Side-chain swaps in a minibinder against a ubiquinol-cytochrome c chaperone domain protein

The target is a ubiquinol-cytochrome c chaperone domain-containing protein from Pseudomonadota, and the sequence used may be just one domain of it: MAIIHDADLADVLLSASSDDIRLLIDVITDNGNGRISLSSSVCRQLSAAKEGVVGEFERGMVAEELMRFGGNSLMNLFRGGSGVPYKELLSDVASHVGVSKESTGDCARMEMAIITKVFEQSIGRMSEEDKATFFESLGTSYRSGMGPVALAALIASLSASGMTSYGLAAMVASATMSSLVGRGVALAGGATLGRGLSVLTGPVGWAIAGIWTAFDLASPAYRVTLPCVIQIGHMRQKMLLKPECPGCRASVSPGSNFCGNCGTRLVDR

The site combines largely nonpolar helical surfaces with an exposed loop and a few charged side chains. The starting binder has 75 residues and meets this site with two helices: SIEEKIKLLEKYQKIDRKVFKARYIVIGLILKAIWYAGGDPNTPEVKALEKILEKLEKIKKGYLEDFEERLEKLN

Co-folded model of the target and the binder:
């Protein structure tokens, strides 16, 4: 099926849950309110698709609209422009947030580099009180007045302490979506981060709201492409995990509707 | 003309940029107020901020509809 022609988006968008796609729709449509550069007809079609299982046609519309926003040219929208390939969009977003050239590997690596940069910037914009609250809630000591290099090292130490790429992606995507569309993200296996999730959506969430206003100064397109890349990065990390049954935690085949070990229903189509 | 459509778009993007900043400042304040209220979204502070957000969202709907009307006249 060639509804999604971009090789870097096809698997991640077609294998995602409807809840994951609804979050992308909400970013693209500004929670259904519309955007200056989004066709009213497309906005209505995507908003209607949220009412049930999101089909393959609507996932194709999401890919198409995202790539159009990635073209960075409103002139192309009036002239029928088709946008840019996802990898080009991703590279533009990476450059916009200051991701180094060494991180321009495959899509998963670029997505994680962007996610890490957004996380670092959100921490850096917190008050000293908010930083202390955040790091203490993760079991990490924070010293007031840390410089940017020391803060980056502290953030990097969270990875060494067992925060996986998936964990970081889920945290940043959850904070981003809470800030932008008022909803959290679906975690792999149905698990929550427990009290850690509520902690992560607090200070990171309002710090991210501040970042969105700062990035607005460069281009309105990044209001859409940056959050979408963060969500897609989370979705790709989730896809790359070996899925586990939420009922029995046995490994399951990617794309299975039911657990081969216990019969639990696994995915929303 | 395409040039007229681009100028119209740029005019409305300036308004949209200002309202976007205001909305996400208010959203940040809402998230902070909920957090320091122990996760309670129903405090008077949160409700007051939500009313401000509603007004900002109505303003966006207004200029978006105005933009769409004016854009249609250029076709």
């Amino acid at each position: 099926m060639a509804i999604i022609h971009d090789a870097d988006l096809a698997d991640v968008l077609l294998s995602a849950s409807s809840d994951d796609i609804r979050l992308l729709i909400d970013v693209i449509t500004d929670n259904g309110n519309g955007r200056i550069s989004l066709s009213s007809s497309v906005c209505r079609q995507l908003s209607a698709a949220k009412e049930g299982v999101v089909g393959e046609f609507e996932r194709g519309m999401v890919a198409e609209e995202l790539m159009r926003f990635g073209g960075n040219s409103l002139m192309n929208l009036f002239r029928g422009g088709s946008g840019v390939p996802y990898k080009e969009l991703l590279s533009d977003v990476a450059s916009h947030v200051g991701v180094s050239k060494e991180s321009t590997g495959d899509c998963a690596r670029m997505e994680m580099a962007i996610i890490t940069k957004v996380f670092e910037q959100s921490i850096g914009r917190m008050s000293e009180e908010d930083k202390a609250t955040f790091f203490e809630s993760l079991g990490t000591s924070y010293r007031s007045g840390m410089g940017p290099v020391a803060l980056a090292a502290l953030i990097a130490s969270l990875s060494a302490s067992g925060m996986t790429s998936y964990g970081l992606a889920a945290m940043v995507a959850s904070a981003t979506m809470s800030s932008l569309v008022g909803r959290g993200v679906a975690l792999a296996g149905g698990a929550t981060l427990g009290r850690g999730l509520s902690v992560l959506t607090g200070p990171v969430g309002w710090a991210i709201a501040g970042i969105w206003t700062a990035f607005d100064l460069a281009s309105p397109a990044y209001r859409v492409t940056l959050p979408c890349v963060i969500q897609i990065g989370h979705m790709r990390q989730k896809m790359l995990l070996k899925p586990e049954c939420p009922g029995c935690r046995a490994s399951v085949s990617p794309g299975s509707n039911f657990c081969g070990n216990c019969g639990t229903r696994l995915v929303d189509r | 003309s395409i040039e007229e459509k681009i100028k119209l778009l740029e005019k409305y993007q300036k308004i949209d940029r200002k309202v976007f900043k205001a909305r996400y400042i208010v959203i940040g304040l809402i998230l902070k107020a909920i957090w320091y209220a122990g996760g309670d979204p129903n405090t008077p502070e949160v409700k007051a901020l939500e009313k401000i957000l509603e007004k900002l969202e109505k303003i966006k709907k207004g200029y978006l509809e105005d933009f769409e009307e004016r854009l249609e006249k250029l076709n």

All structures and outcomes here are computed, so each change in binding is a prediction rather than a measurement.

Binder helix 1 makes most of the contacts, running from target L74 and F78, past W212 and L180, to W206. Along the way, binder D16, R23 and K32 form salt bridges with target R223, D30 and D130, respectively. Helix 2 lies against the target loop that carries N33, G34, R35 and I36. Each design below makes one swap in the incumbent, the best design so far.

1. L31W, in helix 1, is predicted to leave binding about the same. The leucine rests against target S179, G205 and W206, whereas tryptophan keeps S179 and trades the others for S178 and T201. Binder Y24 also loses its hydrogen bond to the backbone of target L180. The larger ring seems to rearrange the packing without improving it, and the starting design remains the incumbent.

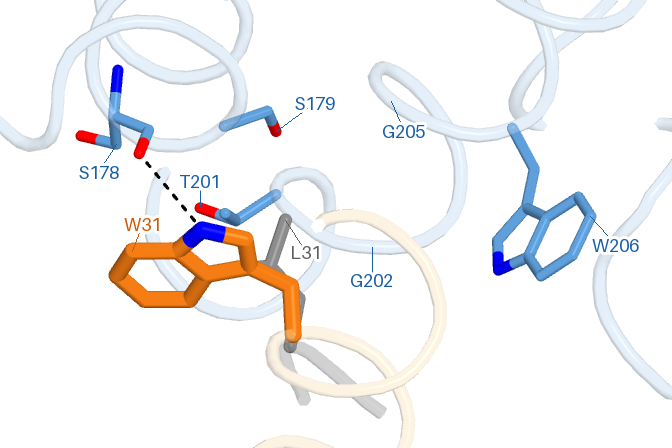
L31W is shown near target S178, S179, T201, G205 and W206, with the old side chain gray, the new one orange and the target's residues blue. The close-ups each come from a single predicted structure, whose polar contacts are dashed; the text follows the consensus of the predictions, so the two can differ.

2. F67S, in helix 2, is predicted to impair binding. Phenylalanine lies against target I36, which the small, polar serine hardly reaches. Binder D16 also loses I36, binder L31 loses target W206, and binder Y24 shifts its hydrogen bond to target W212. Uncovering the hydrophobic I36 is the likely cost, so F67 stays.

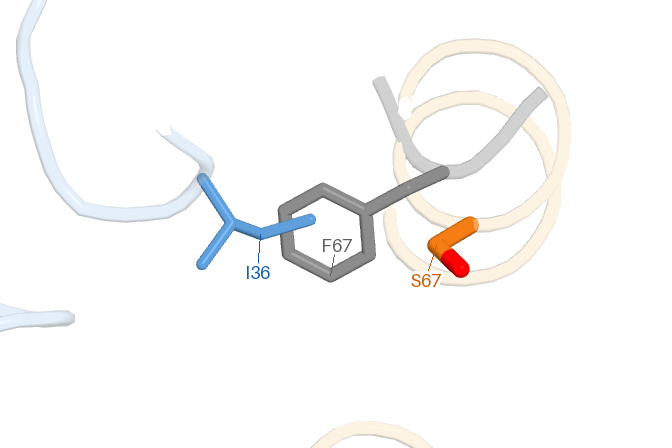
F67S is shown beside target I36.

3. With L64P, the design is expected to be a much weaker binder. The leucine sits in helix 2 against target G34 and I36. The proline variant cannot be placed reliably on the target, so its contacts are unknown. Proline lacks the amide hydrogen that a helix uses for backbone bonding, and it probably distorts this stretch. The swap is dropped.

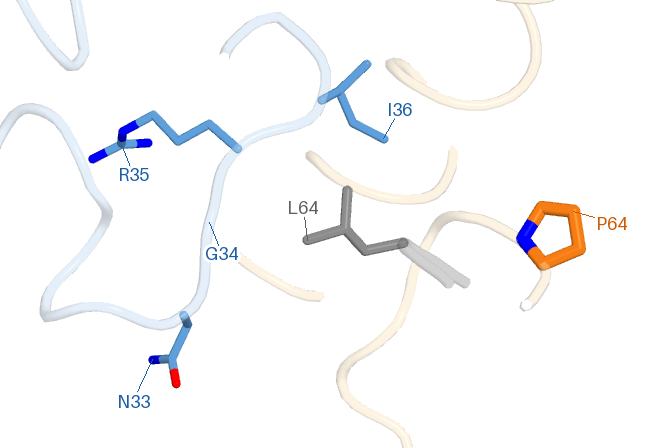
L64P is laid onto the earlier design's pose, beside target N33, G34, R35 and I36.

4. E68H, a turn further along helix 2, is expected to enhance affinity. Glutamate donates no hydrogen bond in its charged form but makes one with target S40, while histidine only grazes target R35, I36, L38 and S40. Binder L9 and W35 also lose contact with target I36 and V199, respectively. These contacts do not explain the gain, though a mostly neutral ring may be easier to shield from water than a carboxylate. This design becomes the incumbent.

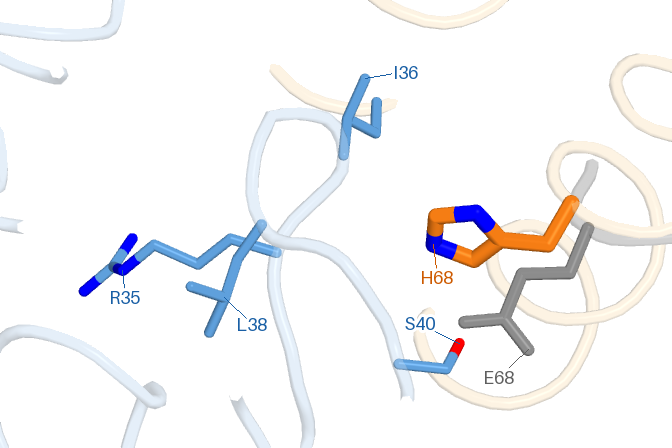
E68H is shown with target R35, I36, L38 and S40.

5. R23Y is predicted to diminish binding sharply. This helix 1 arginine forms a salt bridge with target D30, and tyrosine finds no lasting partner in its place. Binder K60 also loses its hydrogen bond to the backbone of target G34. The missing charge pair is probably a major part of the cost, and R23 is retained.

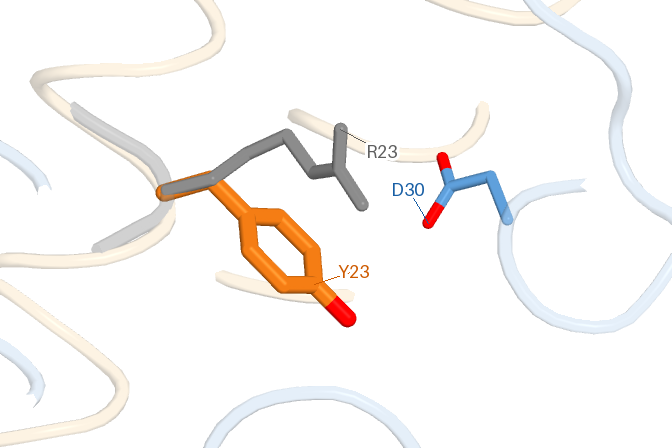
R23Y is shown opposite target D30.

6. R17N, also in helix 1, is predicted to be harmless but no help. Arginine sits at the fringe of target D216, L217 and the like-charged R223, whereas asparagine hydrogen bonds to R223. That looks attractive, but a bond at the edge of an interface may do little more than replace one to water. The incumbent is unchanged.

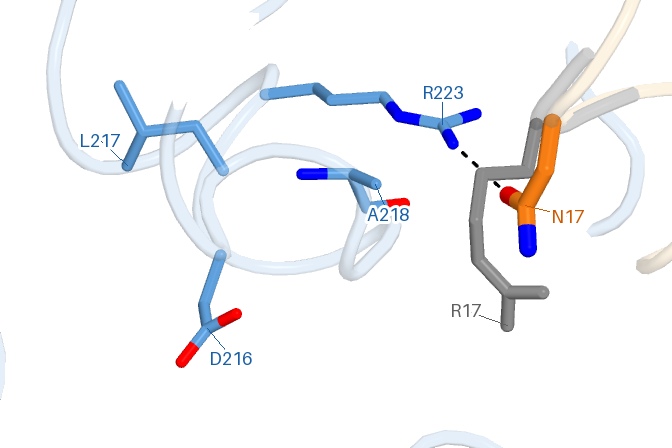
R17N is shown near target D216, L217, A218 and R223.

7. The swap H68F is expected to reduce affinity. Where histidine only skims the target loop, phenylalanine settles against target I36, and new packing appears elsewhere, including binder I6 on target L74. The added contacts do not account for the loss. One possibility is that the exposed loop backbone suits a ring with polar nitrogens better than a plain hydrocarbon ring. H68 stays.

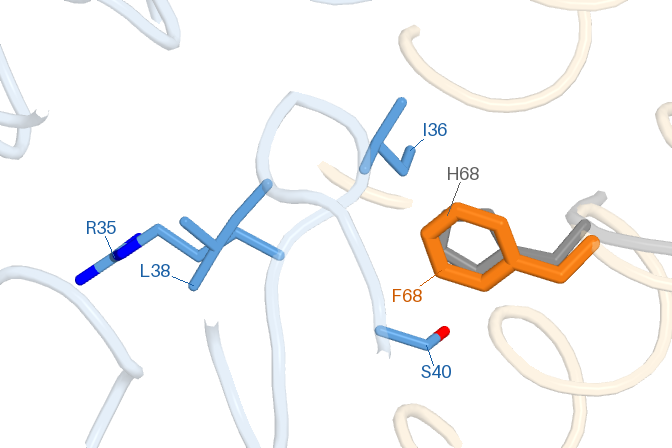
H68F is shown with target R35, I36, L38 and S40.

8. L64V is predicted to improve binding. In the incumbent, leucine touches target G34, R35 and I36, and the shorter valine keeps G34 and R35. Binder F67 gains target L77, binder Y24 gains target S179, and binder I6 replaces L9 against target L74, although binder K60 loses its bond to the target G34 backbone. A compact nonpolar side chain may let helix 2 seat more comfortably on the loop. V64 is carried forward with H68.

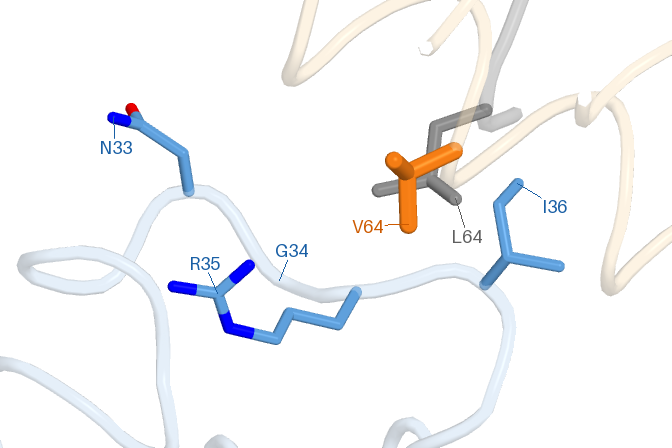
L64V is shown against target N33, G34, R35 and I36.

9. H68K gives what is expected to be a weaker binder. In the current incumbent, histidine hydrogen bonds to the backbone of target R35 and L38. Lysine keeps those bonds and also reaches the backbone of target I36, so hydrogen bonding alone cannot explain the result. Ordering a flexible chain and holding a full positive charge near target R35 may cost more than the bonds return. Histidine is kept.

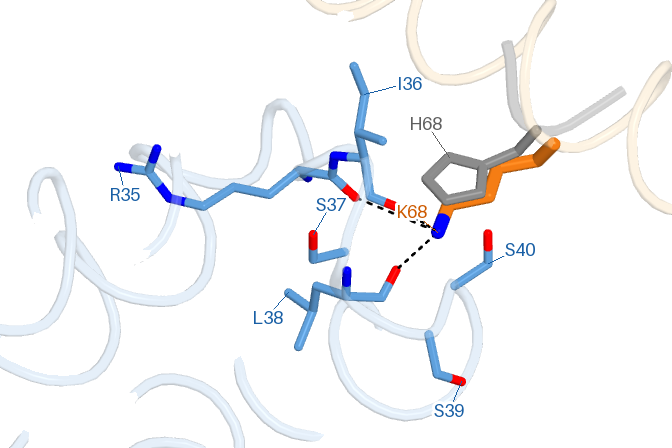
H68K is shown along target residues R35 to S40.

10. For R17F, predicted binding is essentially unchanged. Both side chains make only glancing contact with target L217 and R223, while binder Q13 picks up target I36. With charged, polar and aromatic residues all faring alike, binder position 17 appears to contribute little. The incumbent keeps its arginine.

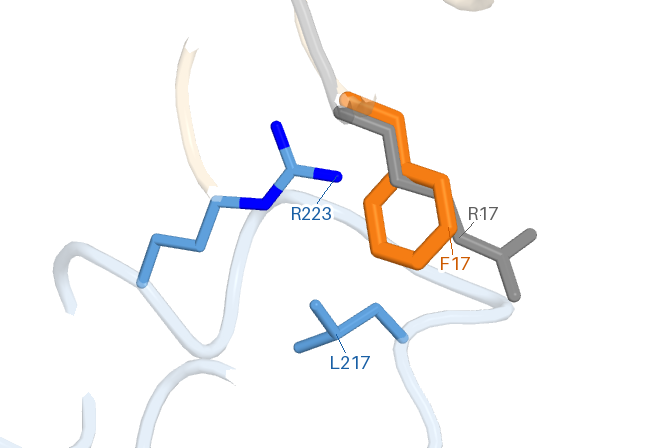
R17F is shown near target L217 and R223.

11. V64D is predicted to be very harmful. Valine fits against target G34 and R35, but aspartate makes only marginal contact with the loop and forms no salt bridge with R35. Binder H68 also loses its hydrogen bond to the backbone of that arginine. A carboxylate is costly to strip of water and a poor helix former, and either property could unsettle this part of the interface. V64 stays.

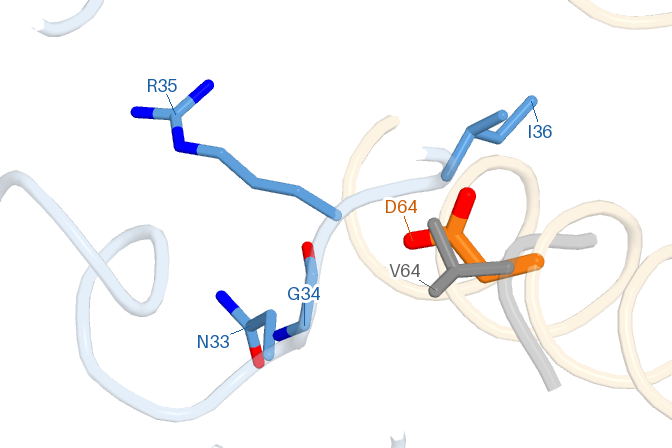
V64D is shown with target N33, G34, R35 and I36.

12. E57N, in helix 2, is predicted to boost binding. Both residues merely brush target N33, so the local contacts offer no explanation. The differences lie in helix 1, where binder F20 gains target L217, binder L9 takes target L74 back from I6, and binder Y24 gains target W212 while losing its bond to the target L180 backbone. The benefit may come from a small shift in how the whole binder sits. N57 joins V64 and H68 in the new incumbent.

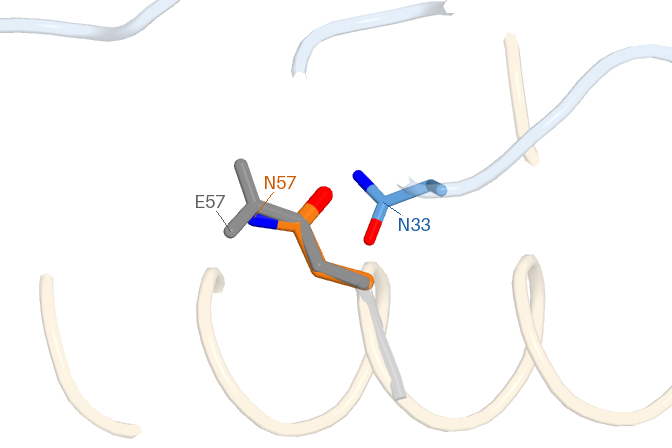
E57N is shown beside target N33.

13. R23A is predicted to impair binding. Alanine cannot replace the salt bridge to target D30 and makes no stable contact of its own. Binder F20 now meets D30 and leaves target W212 and L217. This suggests that the arginine both supplies a charge pair and helps hold its neighbours in register. The swap is not kept.

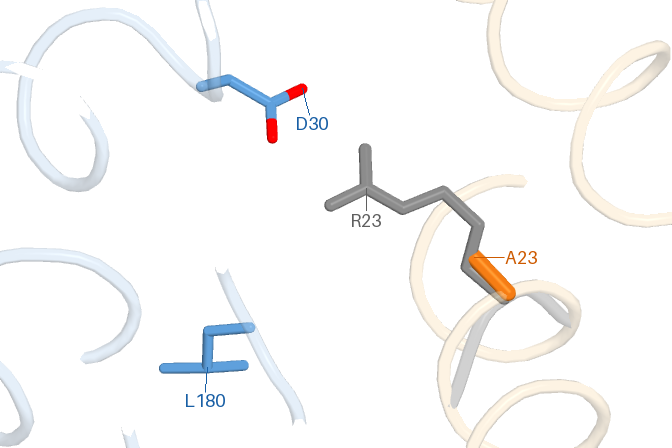
R23A is shown with target D30 and L180.

14. H68K, now made in the incumbent carrying N57, is again expected to reduce affinity. Lysine reproduces the histidine's hydrogen bonds to the backbone of target R35 and L38. Despite some new packing elsewhere, binder L31 loses target G182, R183 and W206. The same outcome in two backgrounds suggests that the shape or weaker charge of histidine matters beyond its hydrogen bonds, and H68 remains.

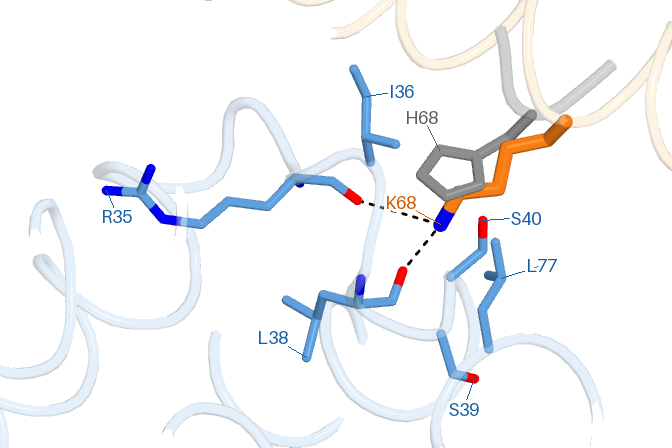
H68K is shown with target R35, I36, L38, S39, S40 and L77.

15. With N57A, binding is predicted to diminish. Alanine, like asparagine, scarcely meets target N33, so again the cause is not evident locally. Binder E50 gains a salt bridge with target R195, but binder I27 loses target L180 and G182, and binder L31 loses target S178. Since alanine is also uncharged, the advantage of asparagine probably involves more than removing the original glutamate's charge. N57 is retained.

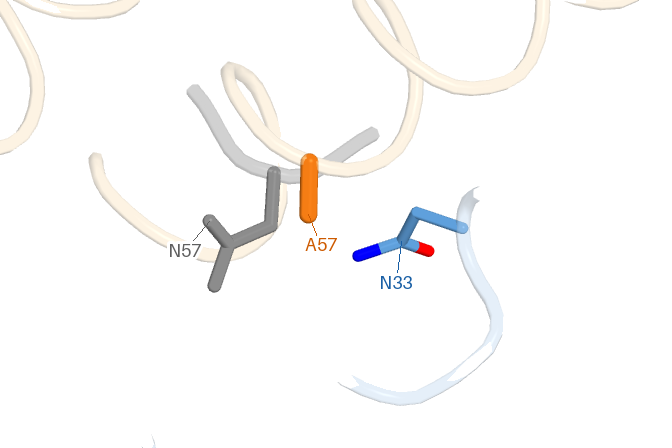
N57A is shown next to target N33.

16. R23L is expected to make a far weaker binder. The salt bridge to target D30 disappears, and leucine has no persistent target contact. Binder F20 loses target W212 and L217, and binder I27 loses target L180. Every replacement tried here forfeits the charge pair, but leucine and tyrosine cost more than alanine, perhaps because they also put uncharged bulk near a carboxylate. The incumbent stands.

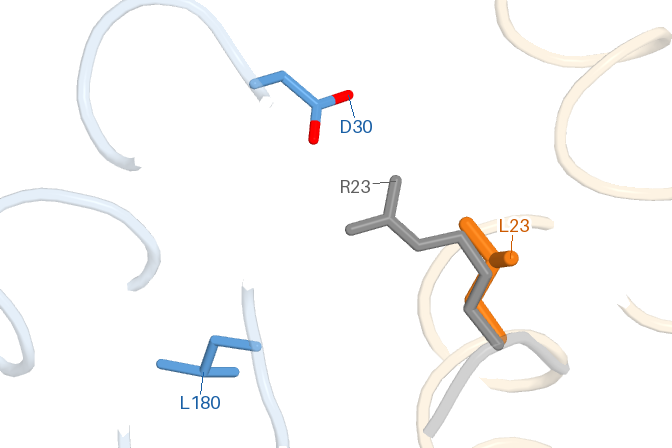
R23L is shown near target D30 and L180.

The best of the series is design 12, which carries E57N, L64V and E68H. It is predicted to bind far better than the start, and its interface is modelled with confidence. Its sequence is: SIEEKIKLLEKYQKIDRKVFKARYIVIGLILKAIWYAGGDPNTPEVKALEKILEKLNKIKKGYVEDFHERLEKLN

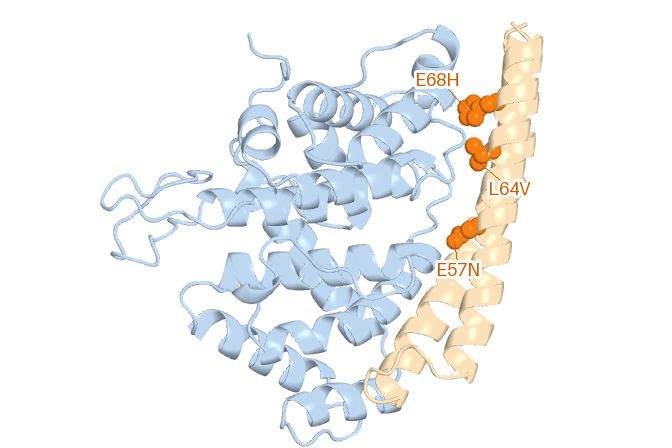
The whole final complex is shown with the target pale blue, the binder pale orange and the side chains from E57N, L64V and E68H as orange spheres.

The predictions favor a binder whose first helix combines broad nonpolar packing with matched charges. In the final model, binder L9 covers target L74 and F78, binder F20 and Y24 meet target W212, binder I27 lies along target S179 to G182, and binder L31 and W35 meet target W206. Binder D16 and K32 pair with target R223 and D130. Of these binder positions only 31 is varied, with no gain from extra bulk, so the roles of the others are read from the structure alone. The best-supported feature of this helix is arginine at 23, facing target D30, whereas position 17 tolerates quite different side chains.

On helix 2, the predictions favor a close fit to the target loop: asparagine at 57, a compact nonpolar valine at 64, phenylalanine at 67 over target I36, and histidine at 68 within reach of the loop backbone. They argue against uncharged replacements at 23, especially bulky ones, and against alanine at 57, proline or aspartate at 64, serine at 67, and lysine or phenylalanine at 68. At this site, the size and polarity of a side chain appear to matter more to predicted binding than simply adding contacts.